# Reading an antibody interface on a sulfur carrier protein

The binder, an antibody Fv, covers a surface of strands, loops and a short helical stretch, where hydrophobic side chains lie beside charged ones. The target is the molybdopterin synthase sulfur carrier subunit from an unclassified Candidatus Bathyarchaeota. Every structure and binding outcome here is a computed prediction, not an assay measurement.

Target: MINVTVKFFTTLREITGTRERTIEIGEETMVEEVLDKLREEYGKAFEEYVYEKDGKQLSSGLQFLVDGRNIFTISGQKTKLSQNSVLAIIPPIEGGFTA

Starting design: VH: QVQLVQSGAEVKKPGSSVKVSCKASGGTSNNYLVGWVRQAPGQGLEWVGSVIADYGTTNYARKFQGRVTITADKSSNIAYMELTSLRFEDTAVYYCARTKYYGTEDVGYMFDTEKEVWGQGTTVTVSS VL: QSALTQPPSASGSPGQSVTISCTGTYNDVGGYIDVSWYQQHAGKVPKLMIFENSYRASGVPDRFSGSKSGNTASLTVSGLQAEDEADYYCSSQNHKNGASVFGGGTKLTVL

Backbone model:
């Protein structure tokens, strides 16, 4: 068993009621399995925000980072997690200071 | 738990330079920003600038551009702020603060500000 | 002067509520900007009280609350206690590069 932390920001904090969640999972667990576990726990609001309408593809408006790396530069949803990995789900960061 | 320890107090003459160090201990050191904030005697907090440690990307308050250099050495886990052409009004306590971030340079950053850490401060006195 | 405007002082009696304002521009406060609030007692390092506009830092009592409306952020301290007497600073930080700015500070006096 390993511990993985999922970081939530903005809307996901409202949906989950927390800024982060530490989950105990099996070794060799992938991002998709962690997201499935969270979907089951937090329900439809989580699913509708994190997934596209097909319930399978991840929302193109979000960025999913494992230990600072975009999962699509690794193995996408099949990206493996290790002890103390951090999965950060980054909301759209648009309209900062400049136009 | 990360702790920041800054270098000791400095007494400098006008026109000289000072380099303050900020060493982090007690945590892993990736994906963080080190900011520098100063406070002159009896005055408020003033942001000097920052460095994104992983990229070396800096941002300086306009007031300090041209006189300040902020760097981070990831191998030693030490950040530095160097201020040149010192003036009497540069007399202040200089703090470093470290904040973990999530995101990338091309996407933008979400800062984990709740867990930011401040150093103890370094007094720099500029006098003749 | 500071890009963020705070009243230089505020006061209240024990048990009352006090609100400290922090006004800037759209680019400094009103837009997609993280506003934080710091408490500083004399001779001490500033302590984070509020982050991301309205979240309380760990260990901060719920009588401290933050909010943002338009180009003004506000720190409200309810149920004032003697130990709340301190200087309070707002700061803003953008998401593009982490650039920051502080307000001029507000000295809070508990009467």

H: and L: mark the binder's heavy and light chains, each numbered sequentially; unprefixed residues belong to the target. Each variant is built on and compared with the working design, the best so far.

## 1. L:F51E

What happens when this framework phenylalanine becomes an acid?

Result: A predicted gain, and the edit is kept. L:Phe51 packs against Arg19, whereas glutamate forms salt bridges with both Arg13 and Arg19, suggesting that the pair favors a negative partner. The pose shifts, and L:Glu52 gains a hydrogen bond to the Thr10 backbone.

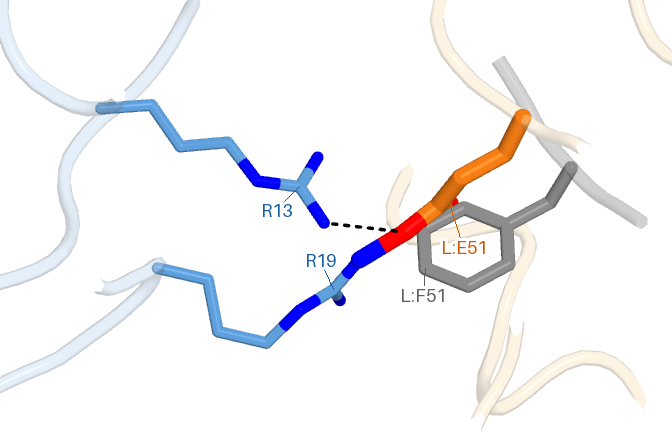
L:F51E beside Arg13 and Arg19, with the old side chain gray, the new one orange and target residues blue. These views use one predicted model apiece and draw its polar contacts as dashes; only those that persist from model to model count as bonds in the text.

## 2. L:Y32G

What does removing a CDR-L1 side chain do?

Result: Predicted binding is far stronger, and the edit stays. Tyrosine rests against Glu94; glycine instead hydrogen-bonds through its backbone to Thr98. L:His95 also gains a backbone bond with Gly96. Losing the ring probably lets the target's tail approach the binder's main chain.

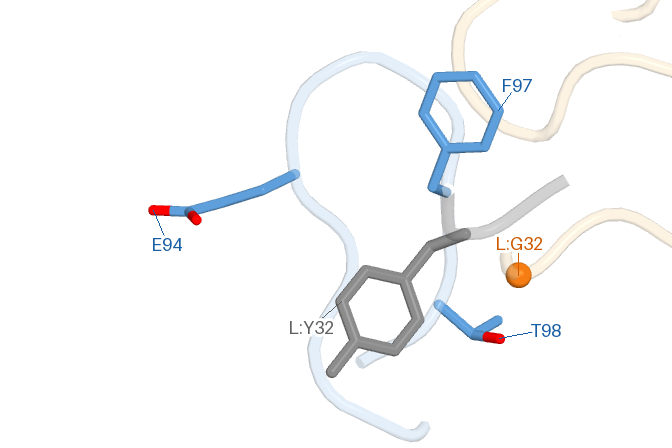
L:Y32G with Glu94, Phe97 and Thr98.

## 3. L:Y55W

How does a larger ring fare in CDR-L2?

Result: Predicted affinity is about the same, so the working design stands. Tyrosine touches Arg13, while tryptophan also covers Gly17, Thr18 and Arg19. However, the pose shifts and L:Gly32 loses its bonds to Thr98, perhaps cancelling the benefit.

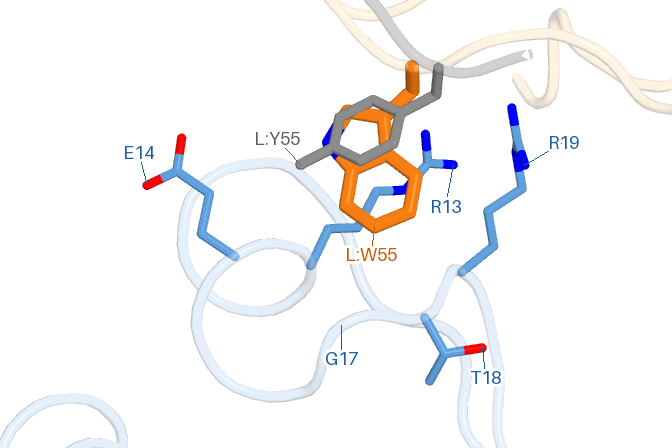
L:Y55W with Arg13, Glu14, Gly17, Thr18 and Arg19.

## 4. L:Y55W + L:A99S

What if that tryptophan comes with a serine in CDR-L3?

Result: The modelled interaction gets stronger, and both edits carry forward. L:Trp55 makes the same broad contact, adding a backbone hydrogen bond to Arg19, and the Thr98 bonds survive. Neither alanine nor serine at L:99 steadily touches the target, so serine's contribution is presumably indirect.

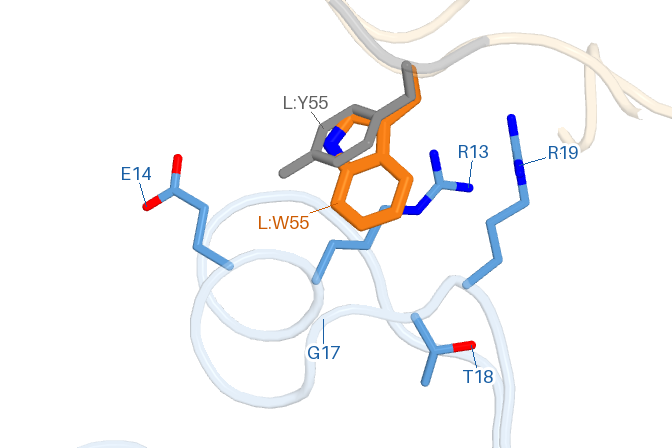
L:Y55W, from the paired edit, with Arg13, Glu14, Gly17, Thr18 and Arg19.

## 5. H:M110F

How does phenylalanine compare with methionine in CDR-H3?

Result: The edit is predicted to weaken binding. Both residues contact Phe9, Ile90, Pro91 and Ile93, but only methionine reaches Thr98. Backbone bonds from L:Gly32 and L:His95 to the tail also disappear. A rigid ring may fit here less readily than a flexible chain.

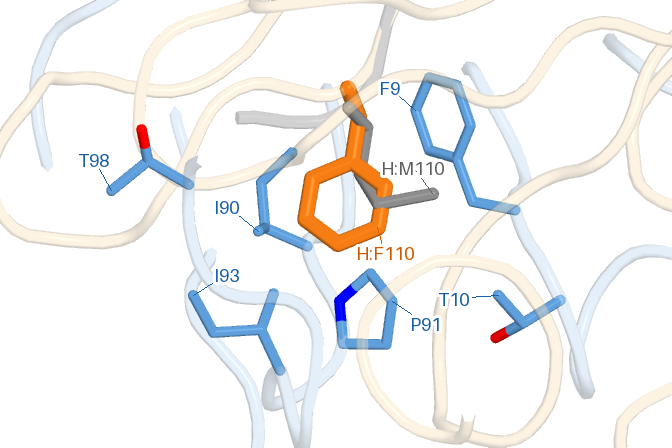
H:M110F with Phe9, Thr10, Ile90, Pro91, Ile93 and Thr98.

## 6. H:Y102R

What follows from putting a positive charge at this CDR-H3 position?

Result: A large predicted loss. H:Tyr102 lies against Lys7, Phe9, Val86 and Ala88. With arginine, no reliable bound arrangement emerges. Giving up the ring on this largely hydrophobic patch is a plausible cause, possibly compounded by repulsion from Lys7.

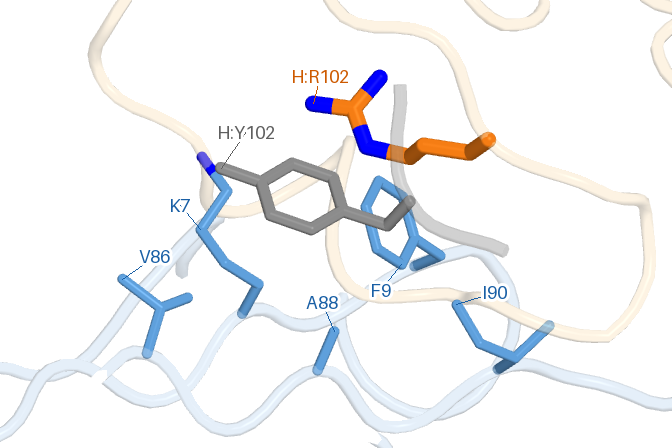
L and H chains of the H:Y102R variant laid onto the earlier pose, showing the edit with Lys7, Phe9, Val86, Ala88 and Ile90.

## 7. L:H95Y

What changes when this CDR-L3 histidine becomes tyrosine?

Result: Predicted affinity is lower. Both rings contact Ile93, Gly96, Phe97 and Thr98, and both residues make the backbone bond with Gly96. The contacts leave the difference unexplained.

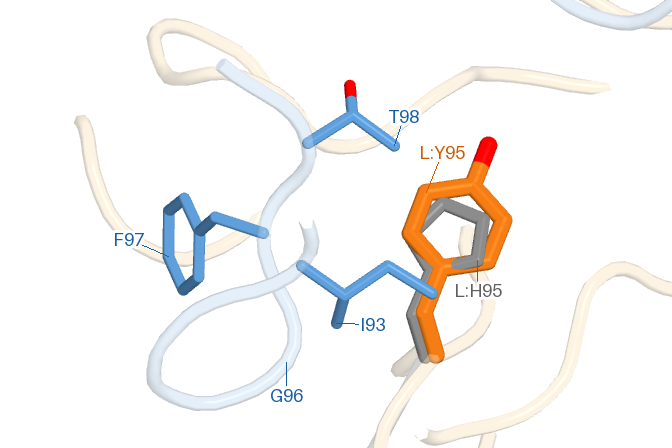
L:H95Y with Ile93, Gly96, Phe97 and Thr98.

## 8. H:Y102I

How does an aliphatic side chain fare in place of H:Tyr102?

Result: Predicted binding is far weaker. As with arginine, the complex cannot be placed with confidence. Hydrophobicity alone seems insufficient: the patch from Lys7 to Ala88 probably suits tyrosine's broad, flat shape.

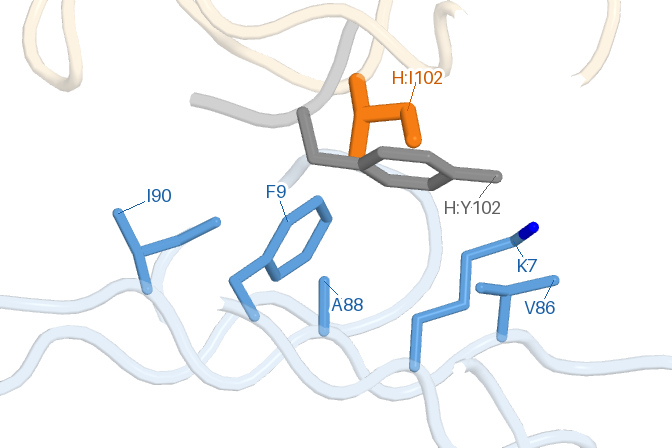
H:Y102I with Lys7, Phe9, Val86, Ala88 and Ile90.

## 9. H:Y109V + L:I33V

What do smaller residues in CDR-H3 and CDR-L1 do together?

Result: The modelled interaction gets much weaker. H:109 only grazes Ile93 either way, while shortening L:Ile33 removes its contact with Phe97. The pose shifts, and L:Asn27, L:Gly32 and H:Met110 lose tail contacts. Neither edit can be blamed alone.

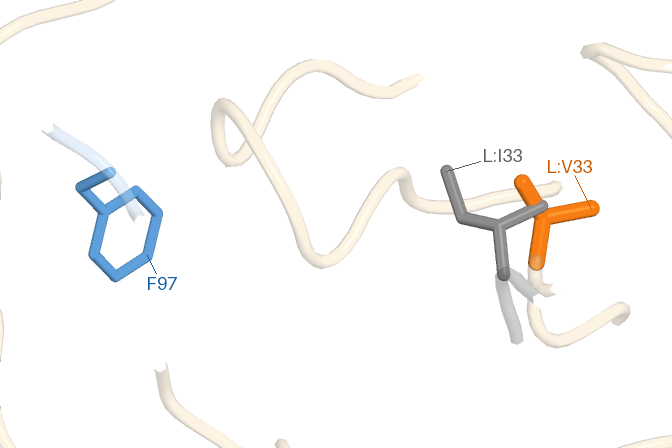
L:I33V with Phe97.

## 10. H:V107A

How much does this CDR-H3 valine matter?

Result: Predicted binding is essentially unchanged, and the working design keeps valine. It packs against Gln63, whereas alanine merely brushes Gln63 and Ile93. That contact apparently contributes little.

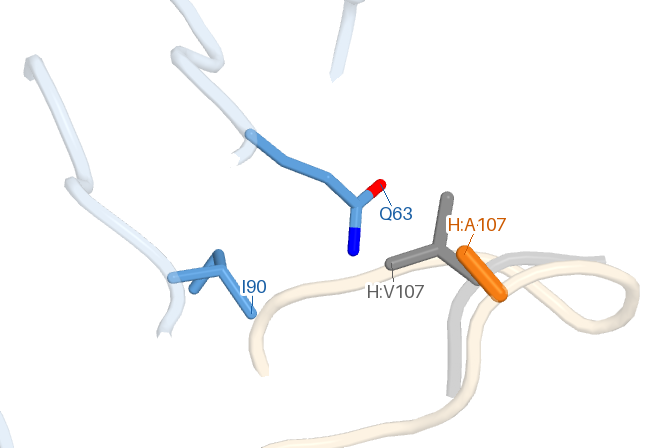
H:V107A with Gln63 and Ile90.

## 11. H:G103N

What happens when the glycine beside H:Tyr102 acquires a side chain?

Result: The edit is predicted to weaken binding greatly. Glycine skims Leu65 and Ile90, asparagine only Leu65. H:Tyr102 trades Val86 for Ile90, and H:Met110 and L:His95 lose tail contacts. Glycine may permit a loop shape that seats its neighbors.

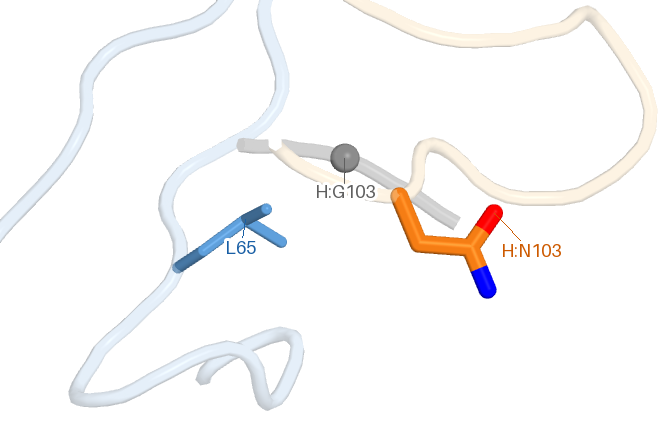
H:G103N with Leu65.

## 12. L:E51F + L:W55F

How do two phenylalanines fare against the arginine pair?

Result: A predicted loss. L:Phe51 packs against Arg19 but gives up both salt bridges, while L:Phe55 retains only Arg13 of tryptophan's partners. L:Glu52 also loses its hold on Thr10. Lost charge pairing and reduced coverage could both contribute.

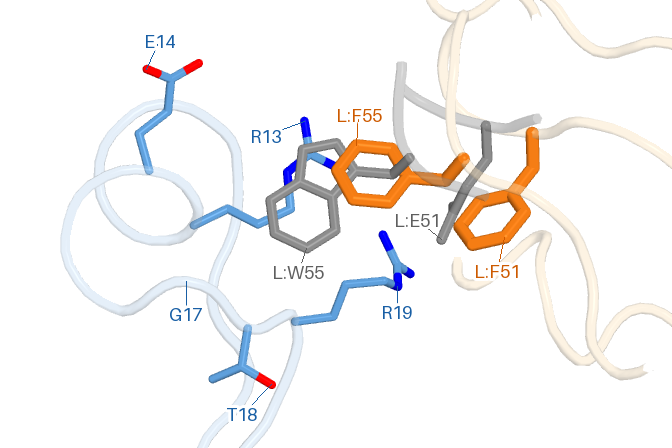
L:E51F + L:W55F with Arg13, Glu14, Gly17, Thr18 and Arg19.

## 13. L:Y26F + L:E52I

What comes of making CDR-L1 and CDR-L2 more hydrophobic?

Result: Predicted affinity is lower. L:Phe26 packs against Phe97, which tyrosine scarcely reaches. L:Ile52, however, only brushes the target, giving up glutamate's salt bridge with Arg13 and hydrogen bond to the Thr10 backbone. Those losses are a plausible cause, though the edits are not tested separately.

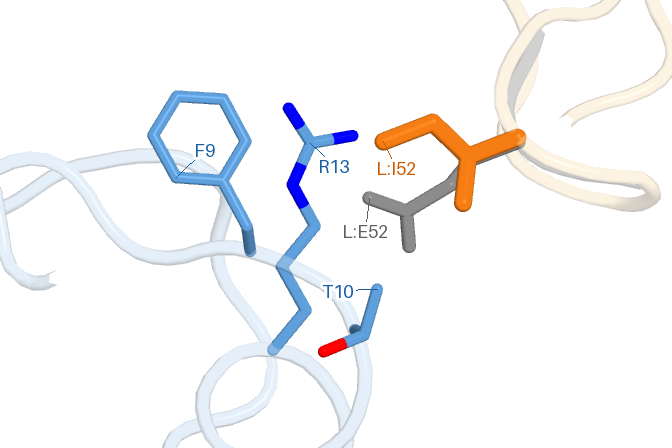
L:E52I with Phe9, Thr10 and Arg13.

## 14. L:E51W

How does tryptophan compare with glutamate at this framework position?

Result: Predicted binding is weaker. The ring contacts Arg13 and Arg19 but cannot form salt bridges, and L:Glu52 loses its bond to Thr10. As the comparison with phenylalanine also suggests, charge seems more useful here than aromatic surface.

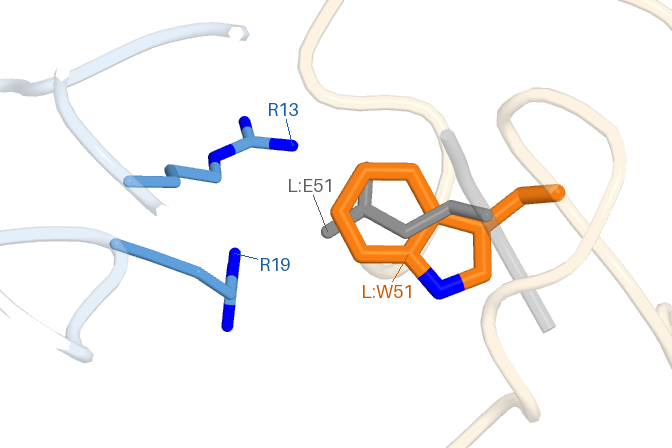
L:E51W with Arg13 and Arg19.

## 15. H:T104H + H:M110V

What follows from enlarging one CDR-H3 residue and shortening another?

Result: A large predicted loss. H:104 hardly touches Gly68 in either form. H:Val110 keeps Phe9, Ile90 and Pro91 but misses Ile93 and Thr98, and the salt bridge between H:Lys115 and Glu20 disappears. Shorter reach may matter, but the edits' effects cannot be separated.

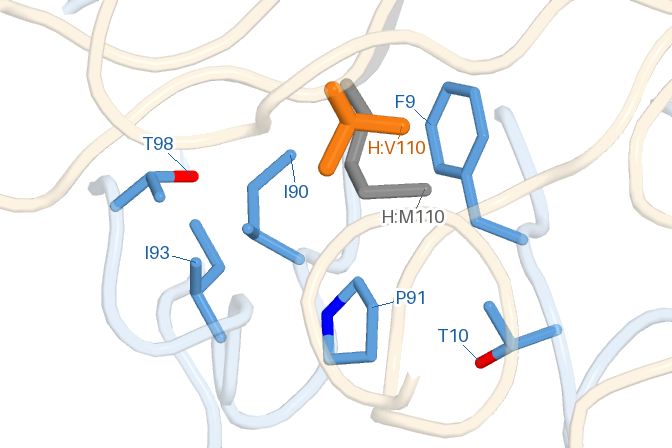
H:M110V with Phe9, Thr10, Ile90, Pro91, Ile93 and Thr98.

## What this target wants

The best design is variant 4, carrying L:F51E + L:Y32G + L:Y55W + L:A99S. Its predicted binding is far stronger than the starting design's, and its interface is modelled with confidence.

Final design: VH: QVQLVQSGAEVKKPGSSVKVSCKASGGTSNNYLVGWVRQAPGQGLEWVGSVIADYGTTNYARKFQGRVTITADKSSNIAYMELTSLRFEDTAVYYCARTKYYGTEDVGYMFDTEKEVWGQGTTVTVSS VL: QSALTQPPSASGSPGQSVTISCTGTYNDVGGGIDVSWYQQHAGKVPKLMIEENSWRASGVPDRFSGSKSGNTASLTVSGLQAEDEADYYCSSQNHKNGSSVFGGGTKLTVL

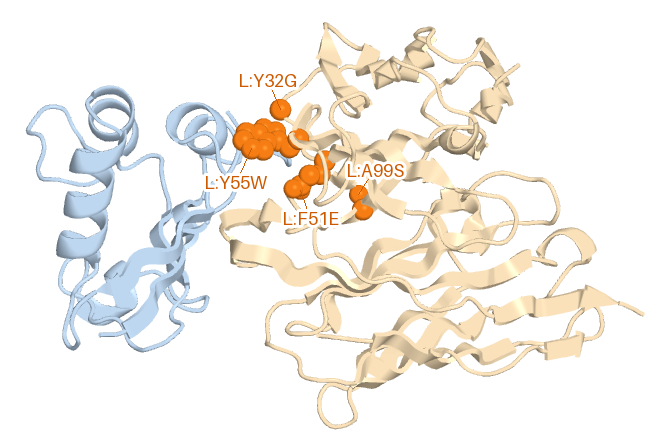
The final complex, with the target pale blue, the binder pale orange and side chains that differ from the start as orange spheres.

On the hydrophobic face around Phe9, the predictions favor tyrosine at H:102, glycine beside it at H:103, and flexible methionine at H:110. At Arg13 and Arg19, they favor acids at L:51 and probably L:52, with tryptophan at L:55 when accompanied by L:Ser99. Along the tail from Gly96 to Thr98, they favor glycine at L:32 for close backbone pairing, histidine at L:95, and possibly isoleucine at L:33.

H:107 tolerates trimming to alanine. The predictions argue against aromatic rings at L:51 or H:110, arginine or isoleucine at H:102, and edits that loosen the hold on the tail.